The target is the type III-B CRISPR module-associated protein Cmr5 from Clostridium.

Target sequence: MNKREIEKQIPIAIDLIDEFMKIKKFLKKDDEDDEKKLKEIPKEYKGYISNFGASIIQSGLLSTVAFFEANDAKSKSDKQVLMELILRVIDTYNGKKLEWKKKSPFLHYILENNNKQTEEVVINAAIAVKLAMRVFKFTENSES

Starting minibinder sequence: DPPPTPEEEAAVAEFERMIDRLEAAGDPDAEDLRMYLNVAQMSRGDGRKFRRIMRMLRRELARF

All structures and binding outcomes here are computed predictions, not measurements.

In the starting design, the first template, binder Val39 packs against target Glu7, Ile10 and Pro11. What's the likely effect of changing valine 39 to phenylalanine?

Result: Likely a loss in binding. The mutant has no reliably modelled pose, but the ring may be too bulky to sit against this target helix.

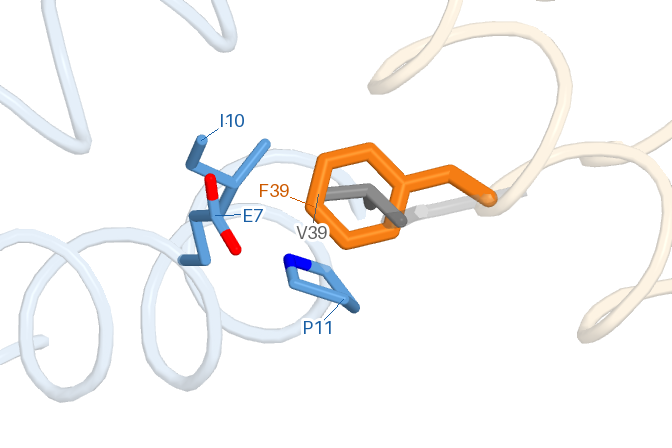
Valine 39 to phenylalanine near target Glu7, Ile10 and Pro11, with the old side chain gray, the new orange and target residues blue. Dashes in these pictures mark polar contacts in a single prediction; the text goes by what most predictions agree on, which may be fewer bonds.

Binder Arg52 forms a salt bridge with target Asp18 and contacts Val135 and Phe136, while binder Glu60 grazes target Arg134. Suppose arginine 52 to alanine and glutamate 60 to asparagine were present. Would binding be poorer?

Result: No, it is predicted to be about as good, and the template stays. Ala52 only brushes target Val135, and Asn60 still grazes Arg134, so the lost salt bridge seems dispensable.

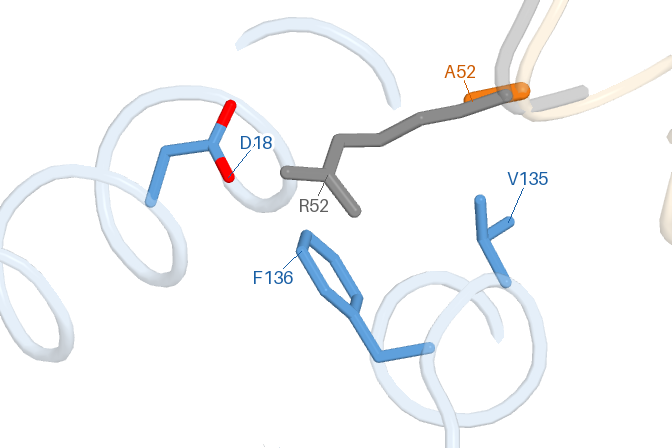
Arginine 52 to alanine, with target Asp18, Val135 and Phe136.

Binder Tyr36 hydrogen-bonds to the backbone of target Leu131 and lies against Leu131, Arg134 and Val135; binder Asn38 hydrogen-bonds to target Glu7. Is a mutant with tyrosine 36 to tryptophan and asparagine 38 to glutamate worth synthesizing for tighter binding?

Result: No, it is predicted to bind worse, and its pose is uncertain. Glutamate may repel target Glu7, or tryptophan may fit poorly; this mutant cannot separate the two.

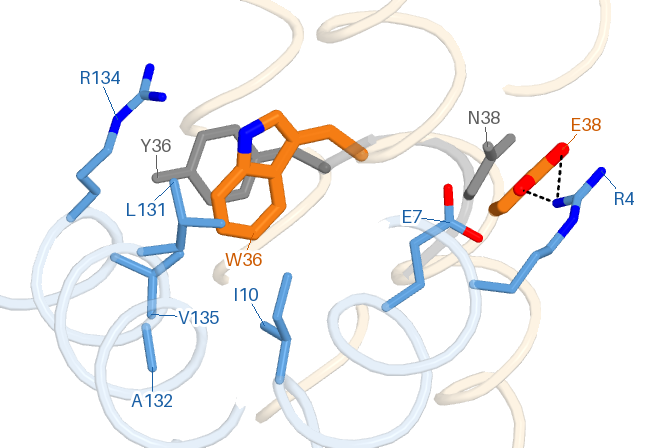
Tyrosine 36 to tryptophan and asparagine 38 to glutamate, with target Glu7, Leu131, Arg134 and Val135.

Binder Arg52 still pairs with target Asp18 and rests on Val135 and Phe136. Is arginine 52 to methionine likely to make the binder stickier?

Result: Yes, it is predicted to be stickier, and this mutant becomes the template. Met52 gives up the salt bridge but keeps both nonpolar contacts, which probably suit an uncharged chain better. Binder Met35 also shifts from target Ile10 to Ile6, and binder Tyr36 leaves target Val135.

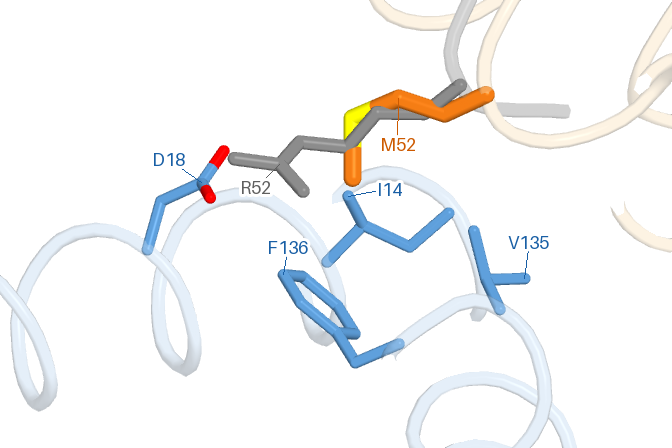
Arginine 52 to methionine, with target Ile14, Asp18, Val135 and Phe136.

Binder Tyr36 now contacts target Leu131 and Arg134, keeping its backbone hydrogen bond. Would the tyrosine 36 to arginine mutant be preferred over the template for engaging the target?

Result: No, the template is predicted to bind far better. No dependable pose emerges, but a positive charge is plausibly unwelcome beside the target's nonpolar Leu131 and positive Arg134.

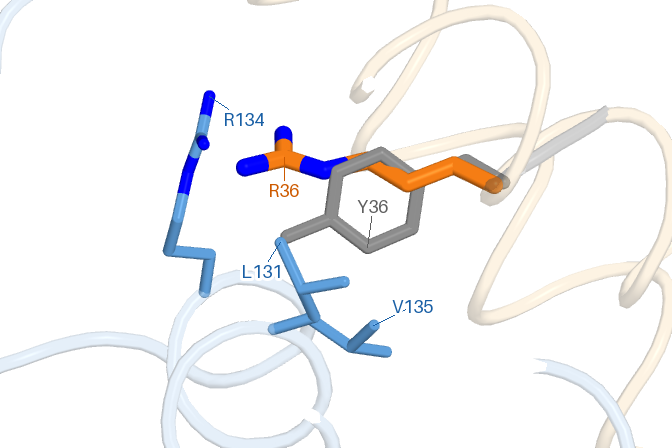
Tyrosine 36 to arginine, overlaid on the template's pose, with target Leu131, Arg134 and Val135.

Binder Tyr36 remains against target Leu131 and Arg134. Is the effect of tyrosine 36 to tryptophan alone on interface affinity enhancing, neutral or detrimental?

Result: Detrimental, as modelled. Trp36 touches target Ile10, Leu131, Arg134 and Val135 but lacks the backbone hydrogen bond. The wider contact apparently fails to offset that loss or the difficulty of fitting a larger ring.

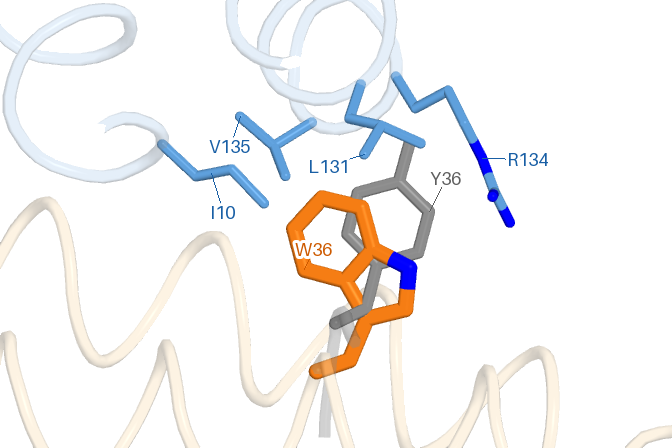
Tyrosine 36 to tryptophan, with target Ile10, Leu131, Arg134 and Val135.

Binder Val39 sits against target Glu7, Ile10 and Pro11, and binder Ser43 just reaches that proline. What's the likely effect of valine 39 to arginine with serine 43 to leucine?

Result: A large predicted loss in binding, with no trustworthy pose. Crowding near target Pro11 would fit the earlier phenylalanine result, though either enlarged side chain could be responsible.

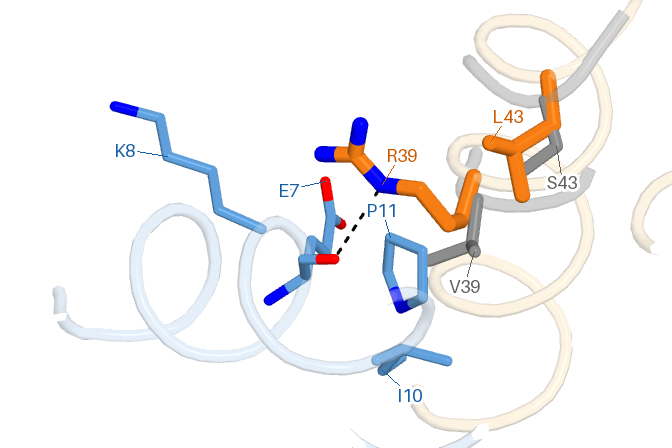
Valine 39 to arginine and serine 43 to leucine, with target Glu7, Lys8, Ile10 and Pro11.

Binder Lys49 lies along target Pro11 and Ile14 and forms a salt bridge with Asp15; binder Met56 contacts target Val135. Suppose lysine 49 to glutamate and methionine 56 to glycine were present. Would this be a poorer binder?

Result: Yes, a far poorer one is predicted, and its placement is unclear. Glutamate may repel target Asp15, while glycine removes a nonpolar side chain and may loosen the binder's third helix.

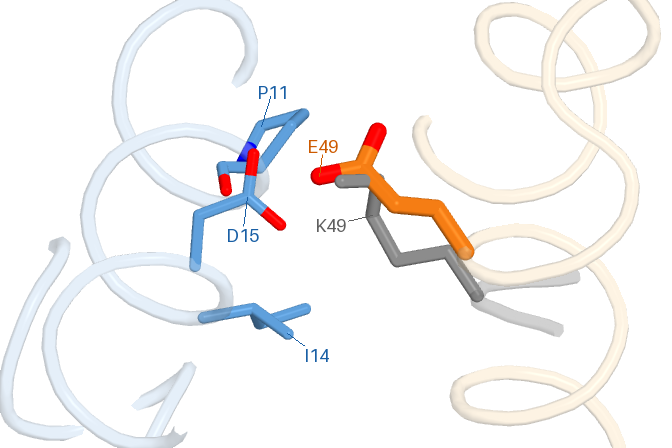
Lysine 49 to glutamate, with target Pro11, Ile14 and Asp15.

Val39, on the binder's second helix, still meets target Glu7, Ile10 and Pro11. Is the valine 39 to alanine mutant worth synthesizing if the goal is tighter binding?

Result: Yes, it is expected to bind better and becomes the template. Ala39 keeps target Ile10 and Pro11 but lets go of Glu7, and binder Tyr36 stops packing against target Arg134. A small side chain probably lets the helices settle together more easily.

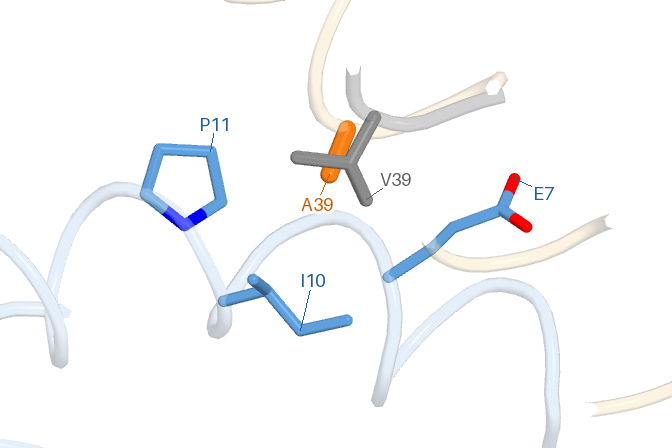
Valine 39 to alanine, with target Glu7, Ile10 and Pro11.

Binder Met35 reaches target Lys3, Ile6, Glu7 and Leu131. Is methionine 35 to leucine likely to make the binder stickier?

Result: No, it is predicted to be less sticky. Leu35 retains only target Lys3 and Leu131, suggesting that a shorter, branched chain cannot span this patch.

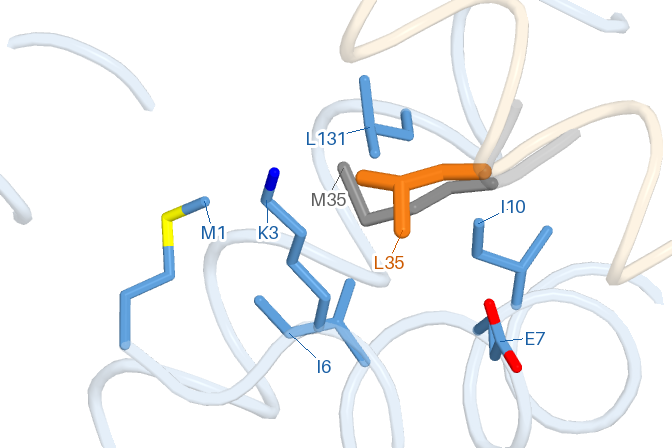
Methionine 35 to leucine, with target Lys3, Ile6, Glu7 and Leu131.

Binder Met42 contacts target Glu7 and Lys8, and Asp46, in a binder loop, lies near the like-charged target Asp15. Would methionine 42 to leucine with aspartate 46 to asparagine be preferred over the template?

Result: No; neither is predicted to bind better, so the template stays. Leu42 keeps only target Lys8, and Asn46 makes no lasting contact. Reduced repulsion may offset reduced packing, or both may matter little.

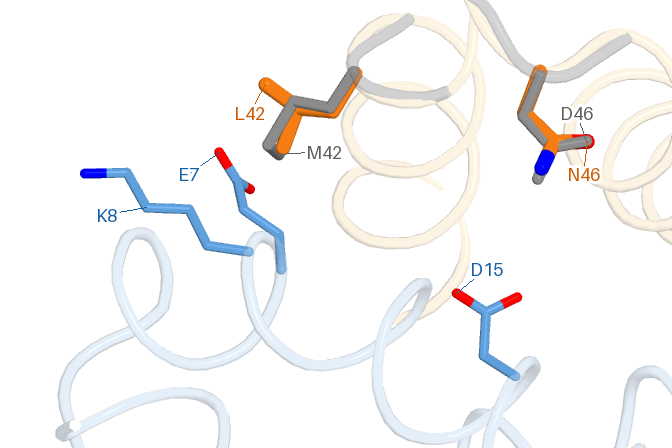
Methionine 42 to leucine and aspartate 46 to asparagine, with target Glu7, Lys8 and Asp15.

Binder Asp29 has no stable target contact, while binder Met56 rests on target Val135. Are aspartate 29 to glutamate and methionine 56 to tyrosine together enhancing, neutral or detrimental for affinity?

Result: Enhancing, by prediction, and both enter the template. Tyr56 covers target Arg134 and Val135, binder Tyr36 regains target Val135, and binder Glu29 stays unengaged. The ring's broader surface may explain the gain, though neither substitution is tested alone.

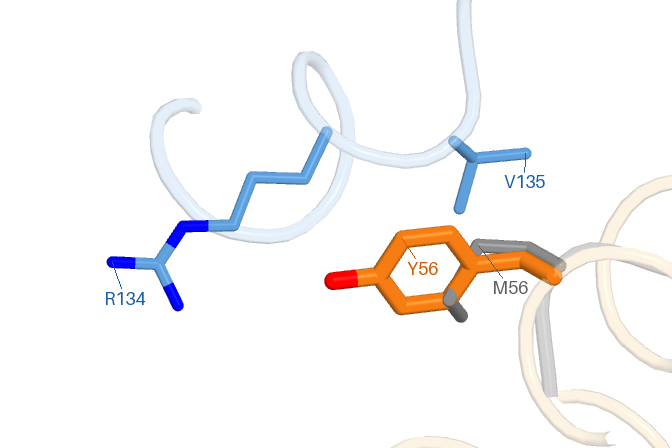
Methionine 56 to tyrosine, with target Arg134 and Val135.

Binder Tyr36 contacts target Leu131 and Val135, its backbone hydrogen bond intact, and binder Tyr56 covers target Arg134 and Val135. What's the likely effect of tyrosine 36 to lysine with tyrosine 56 to phenylalanine?

Result: A large loss in computed binding. Phe56 keeps its contacts, but Lys36 retains only packing against target Leu131, and binder Asp32 loses its salt bridge to target Arg134. As with arginine, positive charge at position 36 is the likelier culprit.

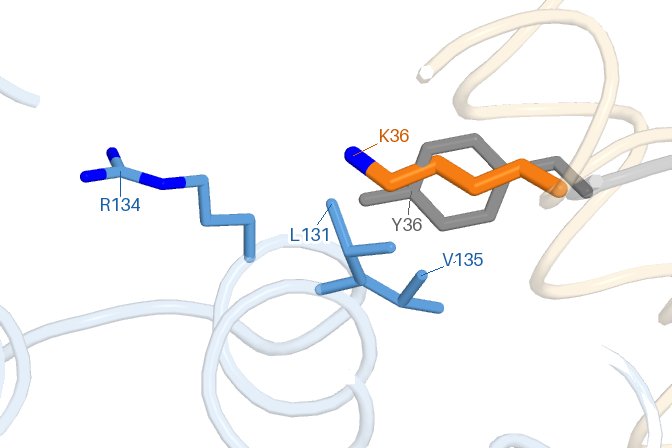
Tyrosine 36 to lysine, with target Leu131, Arg134 and Val135.

Binder Met35 spans target Lys3, Ile6, Glu7 and Leu131, while binder Tyr36 meets target Leu131 and Val135. Suppose methionine 35 to tyrosine and tyrosine 36 to phenylalanine were present. Would binding be poorer?

Result: Yes, far poorer in the prediction. Tyr35 adds target Ile10, Phe36 adds target Arg134, and binder Tyr56 hydrogen-bonds to that arginine. These gains do not explain the drop; crowding at position 35 or the lost backbone hydrogen bond at 36 might.

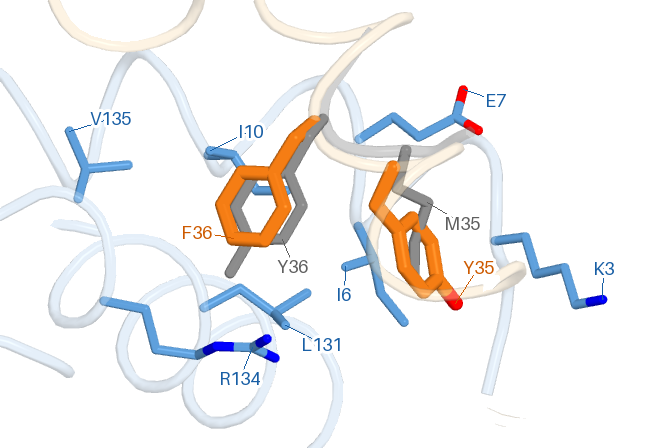
Methionine 35 to tyrosine and tyrosine 36 to phenylalanine, with target Ile6, Ile10, Leu131 and Arg134.

Binder Tyr36 still hydrogen-bonds to target Leu131 and packs against it and Val135; binder Gln41 makes no consistent target contact. Is tyrosine 36 to leucine with glutamine 41 to lysine worth synthesizing for tighter binding?

Result: Yes, better binding is predicted, and this mutant becomes the template. Leu36 contacts target Ile10 and Leu131, binder Lys41 stays unengaged, and binder Glu29 gains a salt bridge with target Arg134. A compact nonpolar fit may outweigh the lost hydrogen bond, although the lysine could contribute.

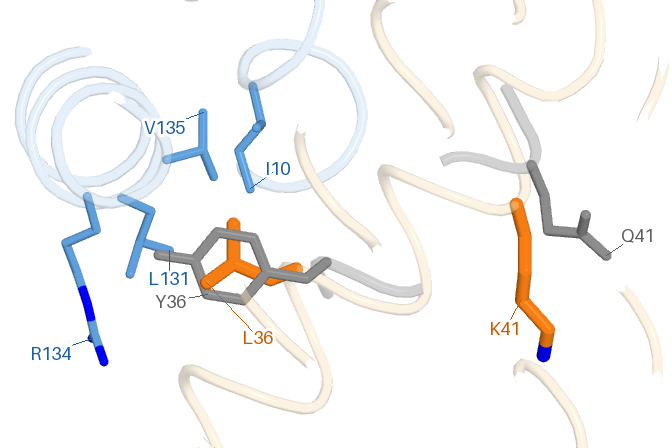
Tyrosine 36 to leucine and glutamine 41 to lysine, with target Ile10, Leu131, Arg134 and Val135.

Binder Met35 touches target Lys3, Ile6, Glu7 and Leu131, and binder Lys49 crosses target Pro11 and Ile14 to pair with Asp15. Are methionine 35 to leucine and lysine 49 to alanine likely to make the binder stickier?

Result: No, it is expected to be less sticky. Leu35 loses target Ile6, and Ala49 keeps only target Pro11. Both shortened side chains may share the cost.

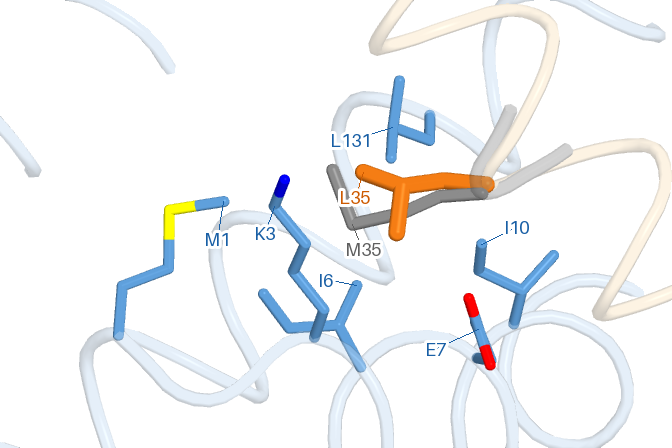
Methionine 35 to leucine, with target Lys3, Ile6, Glu7 and Leu131.

The best design overall carries aspartate 29 to glutamate, tyrosine 36 to leucine, valine 39 to alanine, glutamine 41 to lysine, arginine 52 to methionine and methionine 56 to tyrosine. It is predicted to bind far better than the starting design, with a confidently modelled interface.

Final sequence: DPPPTPEEEAAVAEFERMIDRLEAAGDPEAEDLRMLLNAAKMSRGDGRKFRMIMRYLRRELARF

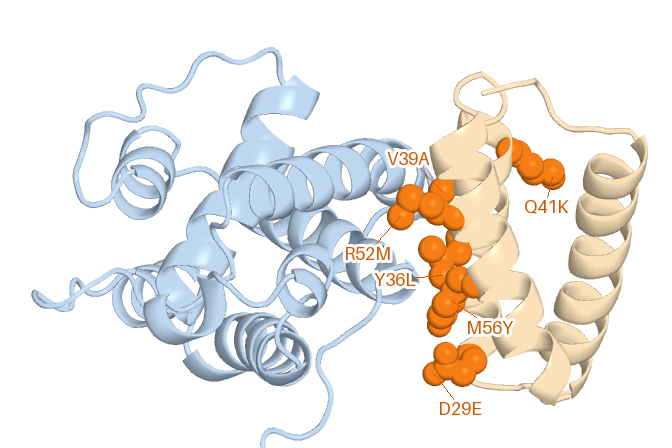
The final complex, with the target pale blue, the binder pale orange and substituted side chains as orange spheres.

Against this target, the predictions favor nonpolar side chains of well-matched size over sheer extent of contact. On the binder's second helix, that means flexible methionine at 35 between target Ile6 and Leu131, leucine at 36 against target Ile10 and Leu131, and small alanine at 39 against target Ile10 and Pro11. On the third helix, they favor methionine at 52 against target Ile14 and Phe136, and tyrosine at 56 over target Arg134 and Val135. The support for Leu36 and Tyr56 comes from paired substitutions.

Around this core, the favored design pairs binder Lys49 with target Asp15, binder Glu29 and Asp32 with target Arg134, and binder Asn38 with target Glu7, though their separate contributions are untested. The predictions argue against bulk at 39, positive charge or tryptophan at 36, and leucine at 35. Less certainly, they also disfavor a ring at 35, glycine at 56 and giving up Lys49.